Target, an HTH-like domain-containing protein from Alphaproteobacteria: MTTDQLAQILKGRYANAGRGLTVTSVHLFGIEFAEALKGHPLKEICAHANVPVSYHTEIHKGMKLSPFVTLKP

Starting binder, a 117-residue nanobody: QVQLVESGGGLVQAGGSLRLSCAASGIDIFLYYLAWYRQDPGKQRALVARITPVDRTYYDDSVKGRFTISRDNAKNTVHLQMNSLKPEDTAVYYCNARRFGETDGYWGQGTQVTVSS

Structure prediction before any mutation:
């Protein structure tokens, strides 16, 4: 997946997150896309997604959780 | 306007194969969770197969090893390869596209699959 495709996905999920779930949506994105995100510039992904650039740390937290969890279908 | 259009259904003998296709317009399928559902008369639609944006797949136990869901982002299509078909696979099959967190998403019109003995 390209950096732009990953940013498009994050943008939609962040913008459409339920009330009180905006940071949760970033964690879930990191969990689901952990493999695809390897080698990509997380700060750039946040910027292009209109997500605060500091939330690159929240993406990374989701990526660290990925080996230990399974998302519901 | 979003449309999902299924094709490839029909009548086939038990043990045979069919390939269902779903052509999407008005959306980019790479953003979506894609699925095939089946509906028996008088019942609710049941999940048959699902594919995530990262190509992770789920199958109902009754079709594991026989059915394969796939997608082609370039052609904006999703497929269900149905092998070793059984009479109990007879149903109307529906294509579904859903964004993360949506409850229902978009549906096609359905395609009839009939498997004879």
């Amino acid at each position: 997946m390209t950096t732009d495709q990953l940013a498009q996905i994050l943008k939609g999920r962040y913008a459409n997150a339920g009330r009180g779930l905006t940071v949760t949506s970033v964690h879930l994105f990191g969990i689901e896309f952990a493999e695809a995100l390897k080698g990509h510039p997380l700060k750039e992904i946040c910027a292009h997604a209109n997500v605060p650039v500091s939330y690159h740390t929240e993406i990374h937290k989701g990526m660290k959780l990925s080996p230990f969890v399974t998302l519901k279908p | 306007q979003v449309q999902l259009v299924e094709s490839g259904g029909g009548l086939v003998q038990a043990g045979g194969s069919l390939r269902l296709s779903c052509a999407a317009s008005g959306i980019d399928i790479f953003l979506y969770y894609l699925a095939w559902y089946r509906q028996d008369p008088g019942k609710q639609r049941a999940l048959v197969a699902r594919i995530t944006p990262v190509d992770r797949t789920y199958y109902d136990d009754s079709v594991k090893g026989r059915f394969t869901i796939s997608r082609d982002n370039a052609k904006n299509t999703v497929h269900l390869q149905m092998n070793s078909l059984k009479p109990e696979d007879t149903a109307v099959y529906y294509c579904n596209a859903r964004r993360f967190g949506e409850t229902d998403g978009y549906w096609g019109q359905g395609t009839q699959v009939t498997v004879s003995s």

The site comprises the target's helical residues Gln5, Gln8, Ile9, Arg13, Leu28, Glu32 and Phe33, plus Met1, Thr70, Leu71 and Pro73 in loops. Numbering runs sequentially along each chain and follows no antibody scheme. All structures and binding changes here are computed, and none has been checked by measurement. Every trial mutates the nanobody and is compared with the parent, the best design up to that point.

The first trial changes tyrosine 33 to histidine in CDR1 and arginine 56 to alanine in CDR2. The tyrosine hydrogen-bonds to the target's Arg13 and Glu32, while the arginine has no stable contact. Predicted affinity falls sharply, and no reliable binding pose emerges. Histidine may be too short to replace the tyrosine's hydroxyl, though the second mutation could contribute.

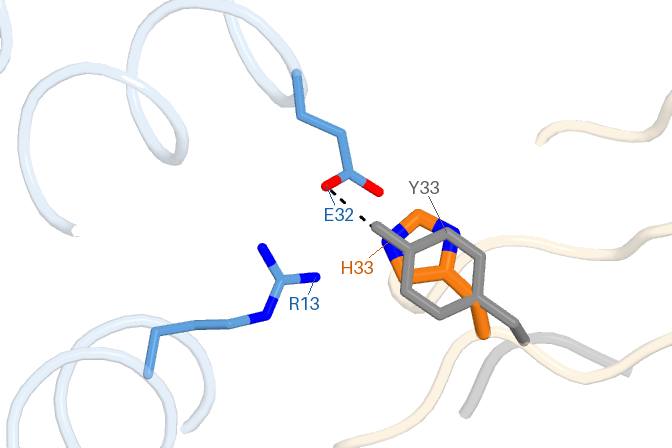
Tyrosine 33 to histidine near the target's Arg13 and Glu32, with the old side chain gray, the new one orange and target residues blue. Throughout, dashed lines are the polar contacts of just the one model drawn; some don't hold up in repeat predictions, and the text doesn't count them.

Trial 2 combines tyrosine 33 to asparagine with valine 54 to isoleucine, in CDR2. The tyrosine has those same hydrogen bonds, and the valine rests against the target's Phe33. The result is a large predicted loss, with no dependable placement of the nanobody. Asparagine can hydrogen-bond but lacks the ring and the reach, which may matter more than the methyl group added at 54.

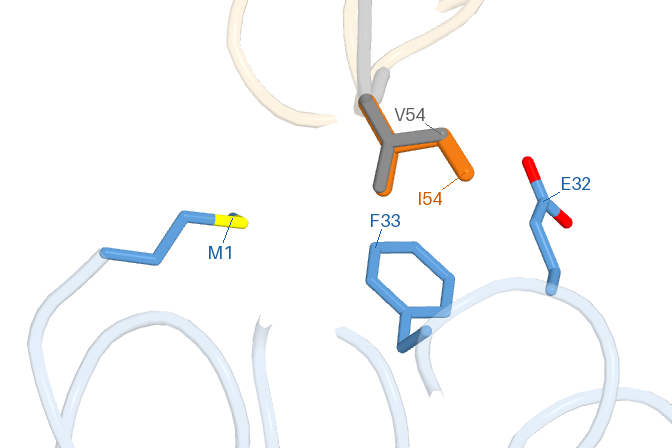
Valine 54 to isoleucine, overlaid on the parent's pose, with the target's Met1, Glu32 and Phe33.

Trial 3 changes leucine 31 to alanine in CDR1 and arginine 50 to leucine in CDR2. The old residues touch the target's Ile9 and Pro73, respectively. Predicted affinity is much higher, and this becomes the parent. Both replacements keep those partners. The binder's Tyr58 now meets Pro73 too, while its Tyr33 gives up the bond to Arg13. Leucine plausibly suits proline's nonpolar ring better than a charged arginine does, and alanine may ease crowding, but their shares cannot be separated.

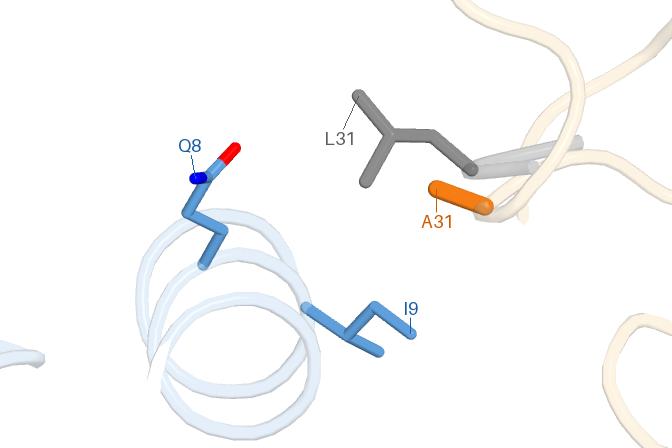
Leucine 31 to alanine beside the target's Gln8 and Ile9.

Next come phenylalanine 30 to tyrosine in CDR1 and tyrosine 58 to phenylalanine in CDR2. The first ring lies against the target's Gln5, Gln8 and Ile9, the second against Pro73. Predicted affinity is essentially unchanged, so the parent stays. Tyr30 keeps Gln5 and Ile9 but not Gln8, and Phe58 keeps Pro73. Unless two effects cancel, neither position cares much about the hydroxyl.

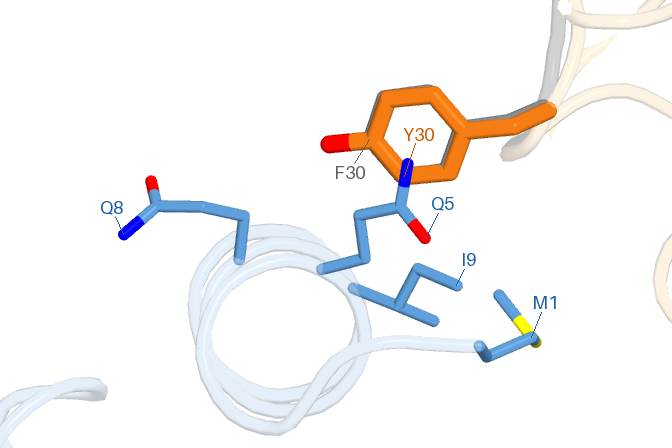
Phenylalanine 30 to tyrosine among the target's Met1, Gln5, Gln8 and Ile9.

Trial 5 makes phenylalanine 30 to glycine and, in CDR3, phenylalanine 100 to leucine. Phe30 covers the target's Gln5, Gln8 and Ile9, and Phe100 leans on its Arg13 and Leu28. The predicted effect is strongly negative, and the complex cannot be modelled with confidence. Removing two aromatic rings probably costs too much buried surface, and glycine may also loosen CDR1.

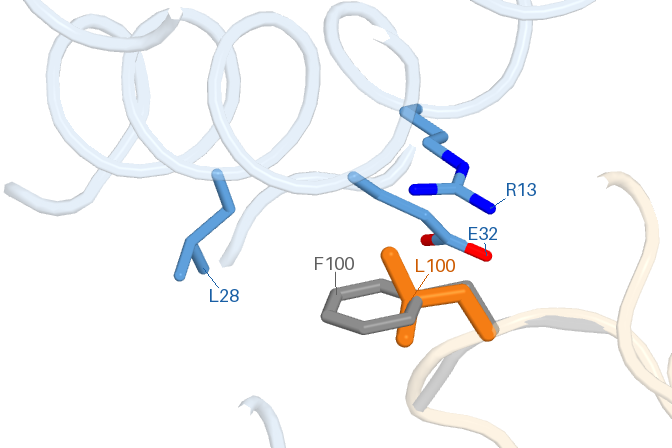
Phenylalanine 100 to leucine, overlaid on the parent's pose, with the target's Arg13, Leu28 and Glu32.

Trial 6 pairs arginine 98 to lysine with phenylalanine 100 to leucine, both in CDR3. Arg98 hydrogen-bonds to the backbone of the target's Pro73, and Phe100 touches Arg13 and Leu28. Predicted affinity drops steeply, leaving no trustworthy pose. Lysine keeps the charge but not arginine's hydrogen-bonding geometry, and leucine offers no flat face to the target's Arg13. Either could be responsible.

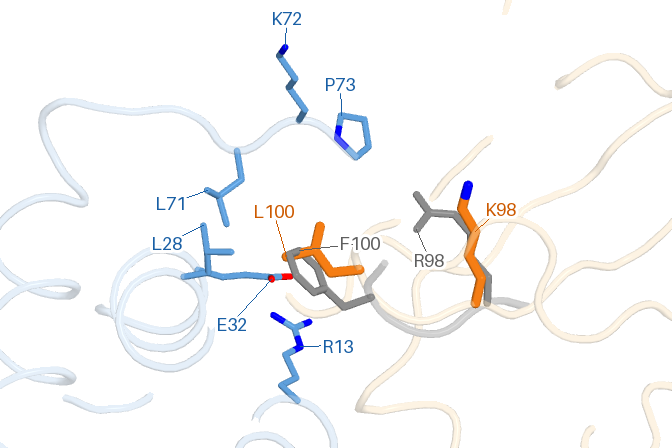
Arginine 98 to lysine and phenylalanine 100 to leucine, with the target's Arg13, Leu28, Glu32, Leu71, Lys72 and Pro73.

In trial 7 the mutations are phenylalanine 30 to methionine and proline 53 to alanine. Phe30 sits on the target's Gln5, Gln8 and Ile9, and Pro53, in CDR2, on its Phe33. Predicted affinity is far lower, and the binding position is uncertain. Both changes replace a rigid ring with something that allows more movement, which may leave the loops less well shaped for the site.

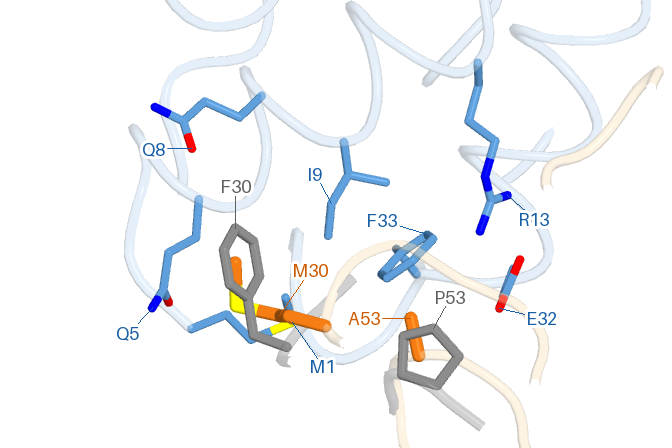
Phenylalanine 30 to methionine and proline 53 to alanine, with the target's Met1, Gln5, Gln8, Ile9, Arg13, Glu32 and Phe33.

Trial 8 tries phenylalanine 30 to leucine with arginine 98 to leucine. These alter the ring on the target's Gln5, Gln8 and Ile9 and the side chain bonded to its Pro73 backbone. A large predicted loss follows, without a credible pose. A leucine side chain cannot donate that hydrogen bond, and it is smaller than the ring at 30, so both changes may hurt.

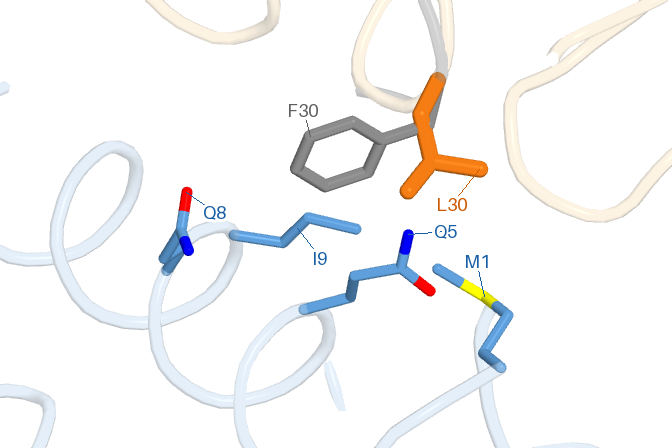
Phenylalanine 30 to leucine, overlaid on the parent's pose, with the target's Met1, Gln5, Gln8 and Ile9.

Trial 9 is a single mutation, proline 53 to valine, where the proline touches the target's Phe33. Predicted affinity falls a long way. Valine still reaches Phe33, but the binder's Ala31 loses the target's Ile9. Since a contact in another loop disappears, proline's compact shape or backbone constraint probably helps seat the whole nanobody.

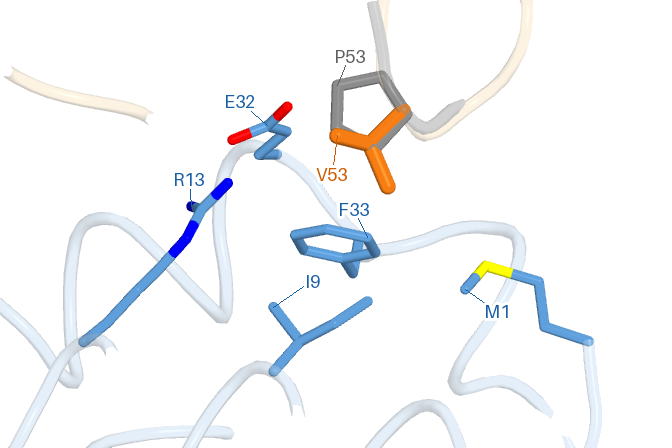
Proline 53 to valine with the target's Met1, Ile9, Arg13, Glu32 and Phe33.

Trial 10 changes aspartate 28 to glutamate in CDR1, where the aspartate makes no lasting contact with the target. Predicted affinity rises, and the mutation is carried forward. Glu28 just grazes the target's Gln8. The extra methylene may bring the carboxylate within reach of that polar side chain, though so faint a contact is only a tentative explanation.

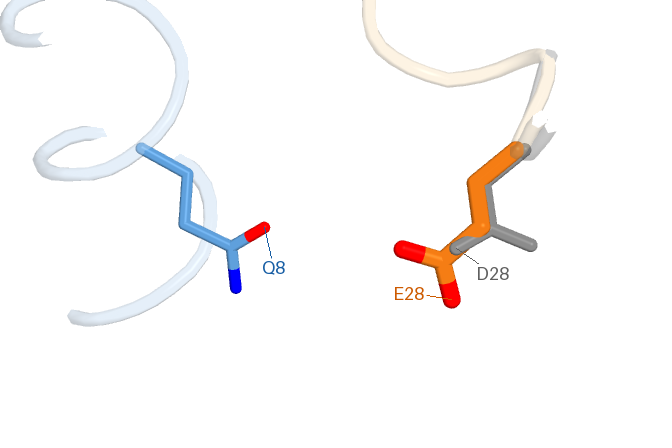
Aspartate 28 to glutamate near the target's Gln8.

Trial 11 makes tyrosine 33 to aspartate and tyrosine 58 to leucine. In this parent both tyrosines touch the target's Pro73, and Tyr33 also hydrogen-bonds to its Glu32. The predicted effect is heavily negative, with no well-defined complex. Aspartate would put a negative charge near Glu32, and the proline loses two aromatic neighbours, so there are several plausible causes.

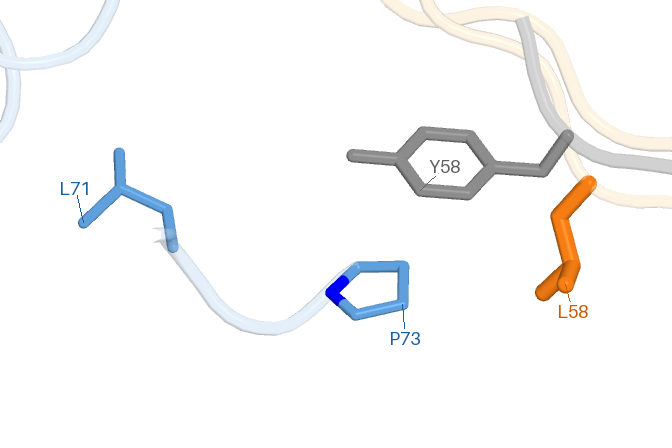
Tyrosine 58 to leucine beside the target's Leu71 and Pro73.

Trial 12 changes only proline 53 to leucine, at the contact with the target's Phe33. Predicted affinity is much lower, and no convincing pose is found. Together with the valine result, this suggests that a nonpolar side chain is not enough here and that the loop depends on proline's geometry.

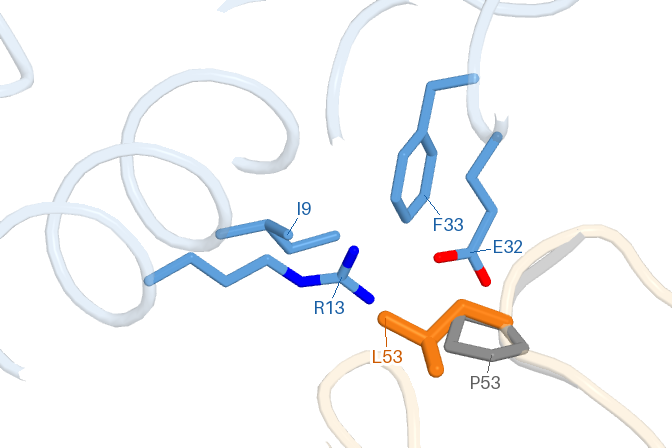
Proline 53 to leucine, overlaid on the parent's pose, with the target's Ile9, Arg13, Glu32 and Phe33.

Trial 13 combines leucine 50 to arginine with valine 54 to threonine. Leu50 rests on the target's Pro73, and Val54 on its Glu32 and Phe33. The outcome is a predicted loss. Thr54 keeps both neighbours, but Arg50 only brushes Pro73. The binder's Tyr33 regains its bond to Arg13, while Arg98 loses its bond to the Pro73 backbone. This partly reverses trial 3 and fits a preference for leucine at 50, although threonine's polarity may also cost something.

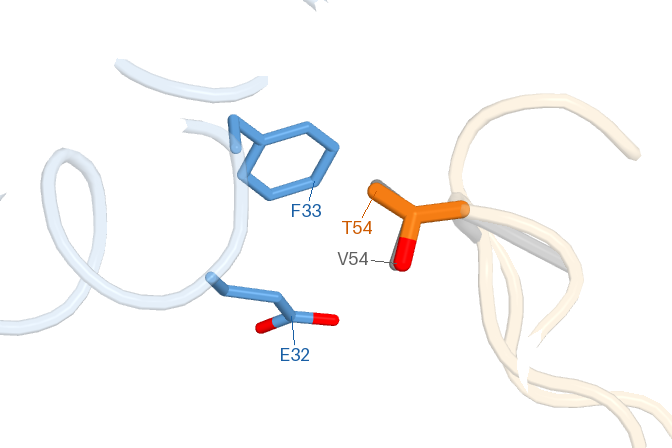
Valine 54 to threonine against the target's Glu32 and Phe33.

Trial 14 brings phenylalanine 30 to tyrosine together with arginine 99 to leucine, in CDR3. Phe30 contacts the target's Gln5, Gln8 and Ile9, whereas Arg99 has no regular partner there. Predicted affinity is higher, and both mutations pass into the parent. Tyr30 touches Gln5 and Ile9, and Leu99 stays clear of the target, so the contacts do not explain the improvement.

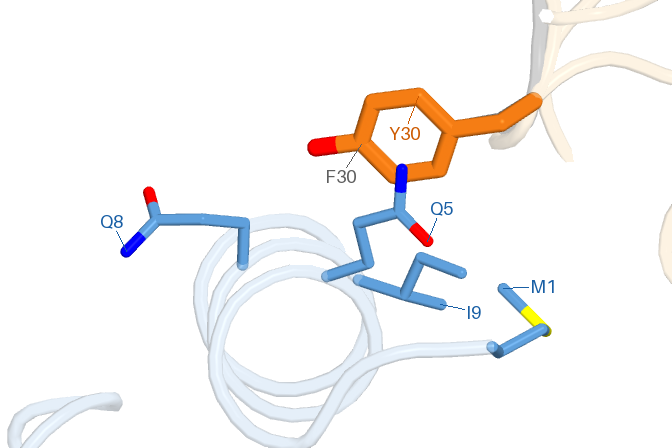
Phenylalanine 30 to tyrosine with the target's Met1, Gln5, Gln8 and Ile9.

Trial 15 makes the reversal tyrosine 30 to phenylalanine, taking the hydroxyl off the ring that meets the target's Gln5 and Ile9. Predicted affinity holds about level, and the parent keeps its tyrosine. Phe30 recovers Gln8 to no evident benefit. That points to Leu99 as the source of the previous predicted gain, perhaps through the shape of CDR3 or the removal of a positive charge.

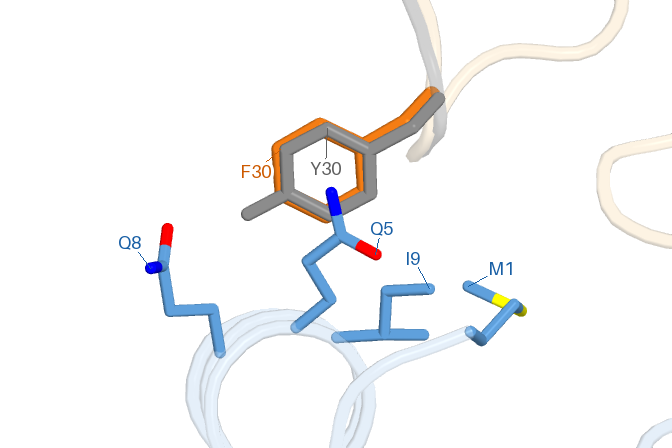
Tyrosine 30 to phenylalanine with the target's Met1, Gln5, Gln8 and Ile9.

Trial 16 tests tyrosine 30 to tryptophan, at the same contact with the target's Gln5 and Ile9. Predicted affinity falls. Trp30 adds Met1 and Gln8, and the binder's Tyr58 gains a hydrogen bond to the target's Leu71 backbone. However, Tyr33 and Arg98 both lose their hold on Pro73. The larger ring seems to shift the nanobody, so that extra local contact comes at a price elsewhere.

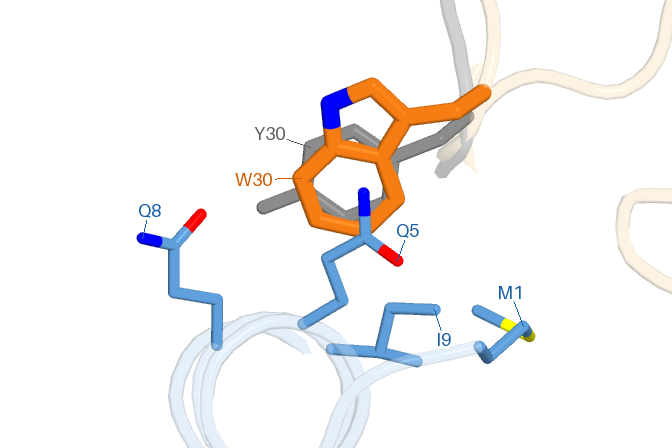
Tyrosine 30 to tryptophan with the target's Met1, Gln5, Gln8 and Ile9.

Trial 17 changes proline 53 to isoleucine and valine 54 to histidine, two neighbours that lie against the target's Phe33. There is a large predicted loss, and the pose is unresolved. Losing the proline could be enough, given the single mutations at 53, so this says little about histidine.

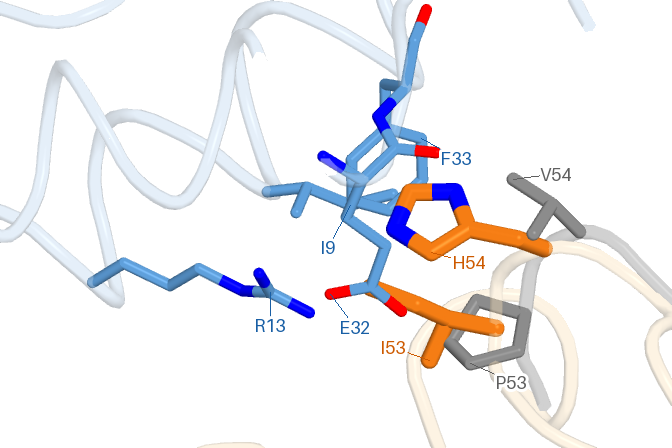
Proline 53 to isoleucine and valine 54 to histidine, overlaid on the parent's pose, with the target's Ile9, Arg13, Glu32 and Phe33.

Trial 18 changes tyrosine 30 to leucine, replacing the ring on the target's Gln5 and Ile9. The predicted effect is negative. Leu30 touches Met1 and Gln5 but misses Ile9, which suggests that a six-membered aromatic ring spans this stretch of helix better.

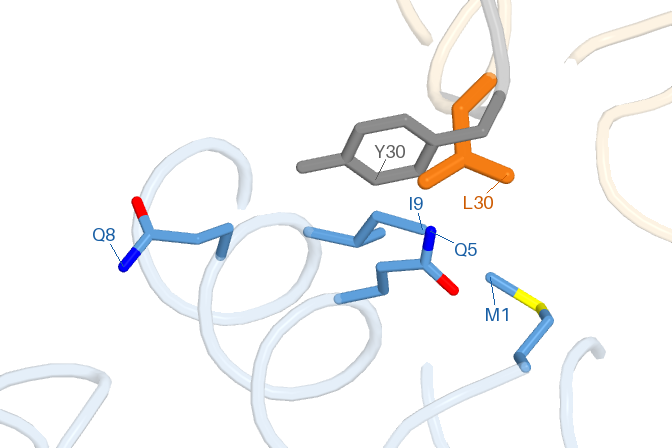
Tyrosine 30 to leucine with the target's Met1, Gln5, Gln8 and Ile9.

The best design overall is the one from trial 14: QVQLVESGGGLVQAGGSLRLSCAASGIEIYAYYLAWYRQDPGKQRALVALITPVDRTYYDDSVKGRFTISRDNAKNTVHLQMNSLKPEDTAVYYCNARLFGETDGYWGQGTQVTVSS

It differs from the start by Glu28, Tyr30, Ala31, Leu50 and Leu99. Its predicted affinity is far higher, and its interface is modelled with confidence.

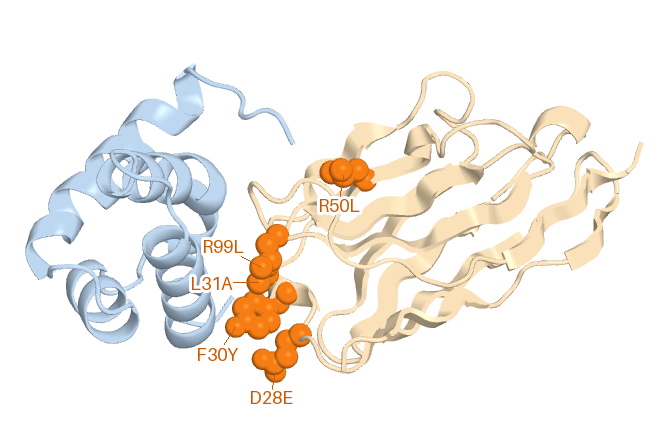
The whole final complex, with the target pale blue, the binder pale orange and side chains that differ from the start as orange spheres.

For this target, the predictions favor tyrosine or phenylalanine at binder position 30, against the target's Gln5 and Ile9, and proline at 53, against its Phe33. Both preferences rest on single mutations. Alanine at 31 and leucine at 50 are favored as a pair. Around the target's Pro73, the preferred arrangement is Leu50, Tyr33 and an aromatic ring at 58, with Arg98 bonding to the backbone and Tyr33 also bonding to the target's Glu32. The binder's Val54 on the target's Phe33, and Phe100 on its Arg13 and Leu28, complete the interface. The case for keeping 33, 54, 58, 98 and 100 is less direct, since they were only changed in pairs.

At the margins, the predictions favor glutamate at binder position 28 and leucine at 99, despite little or no contact. They argue against replacing Pro53, putting tryptophan or a nonaromatic residue at 30, shortening Tyr33, or restoring arginine at 50, and against adding contacts in one place at the expense of the grip on the target's Pro73.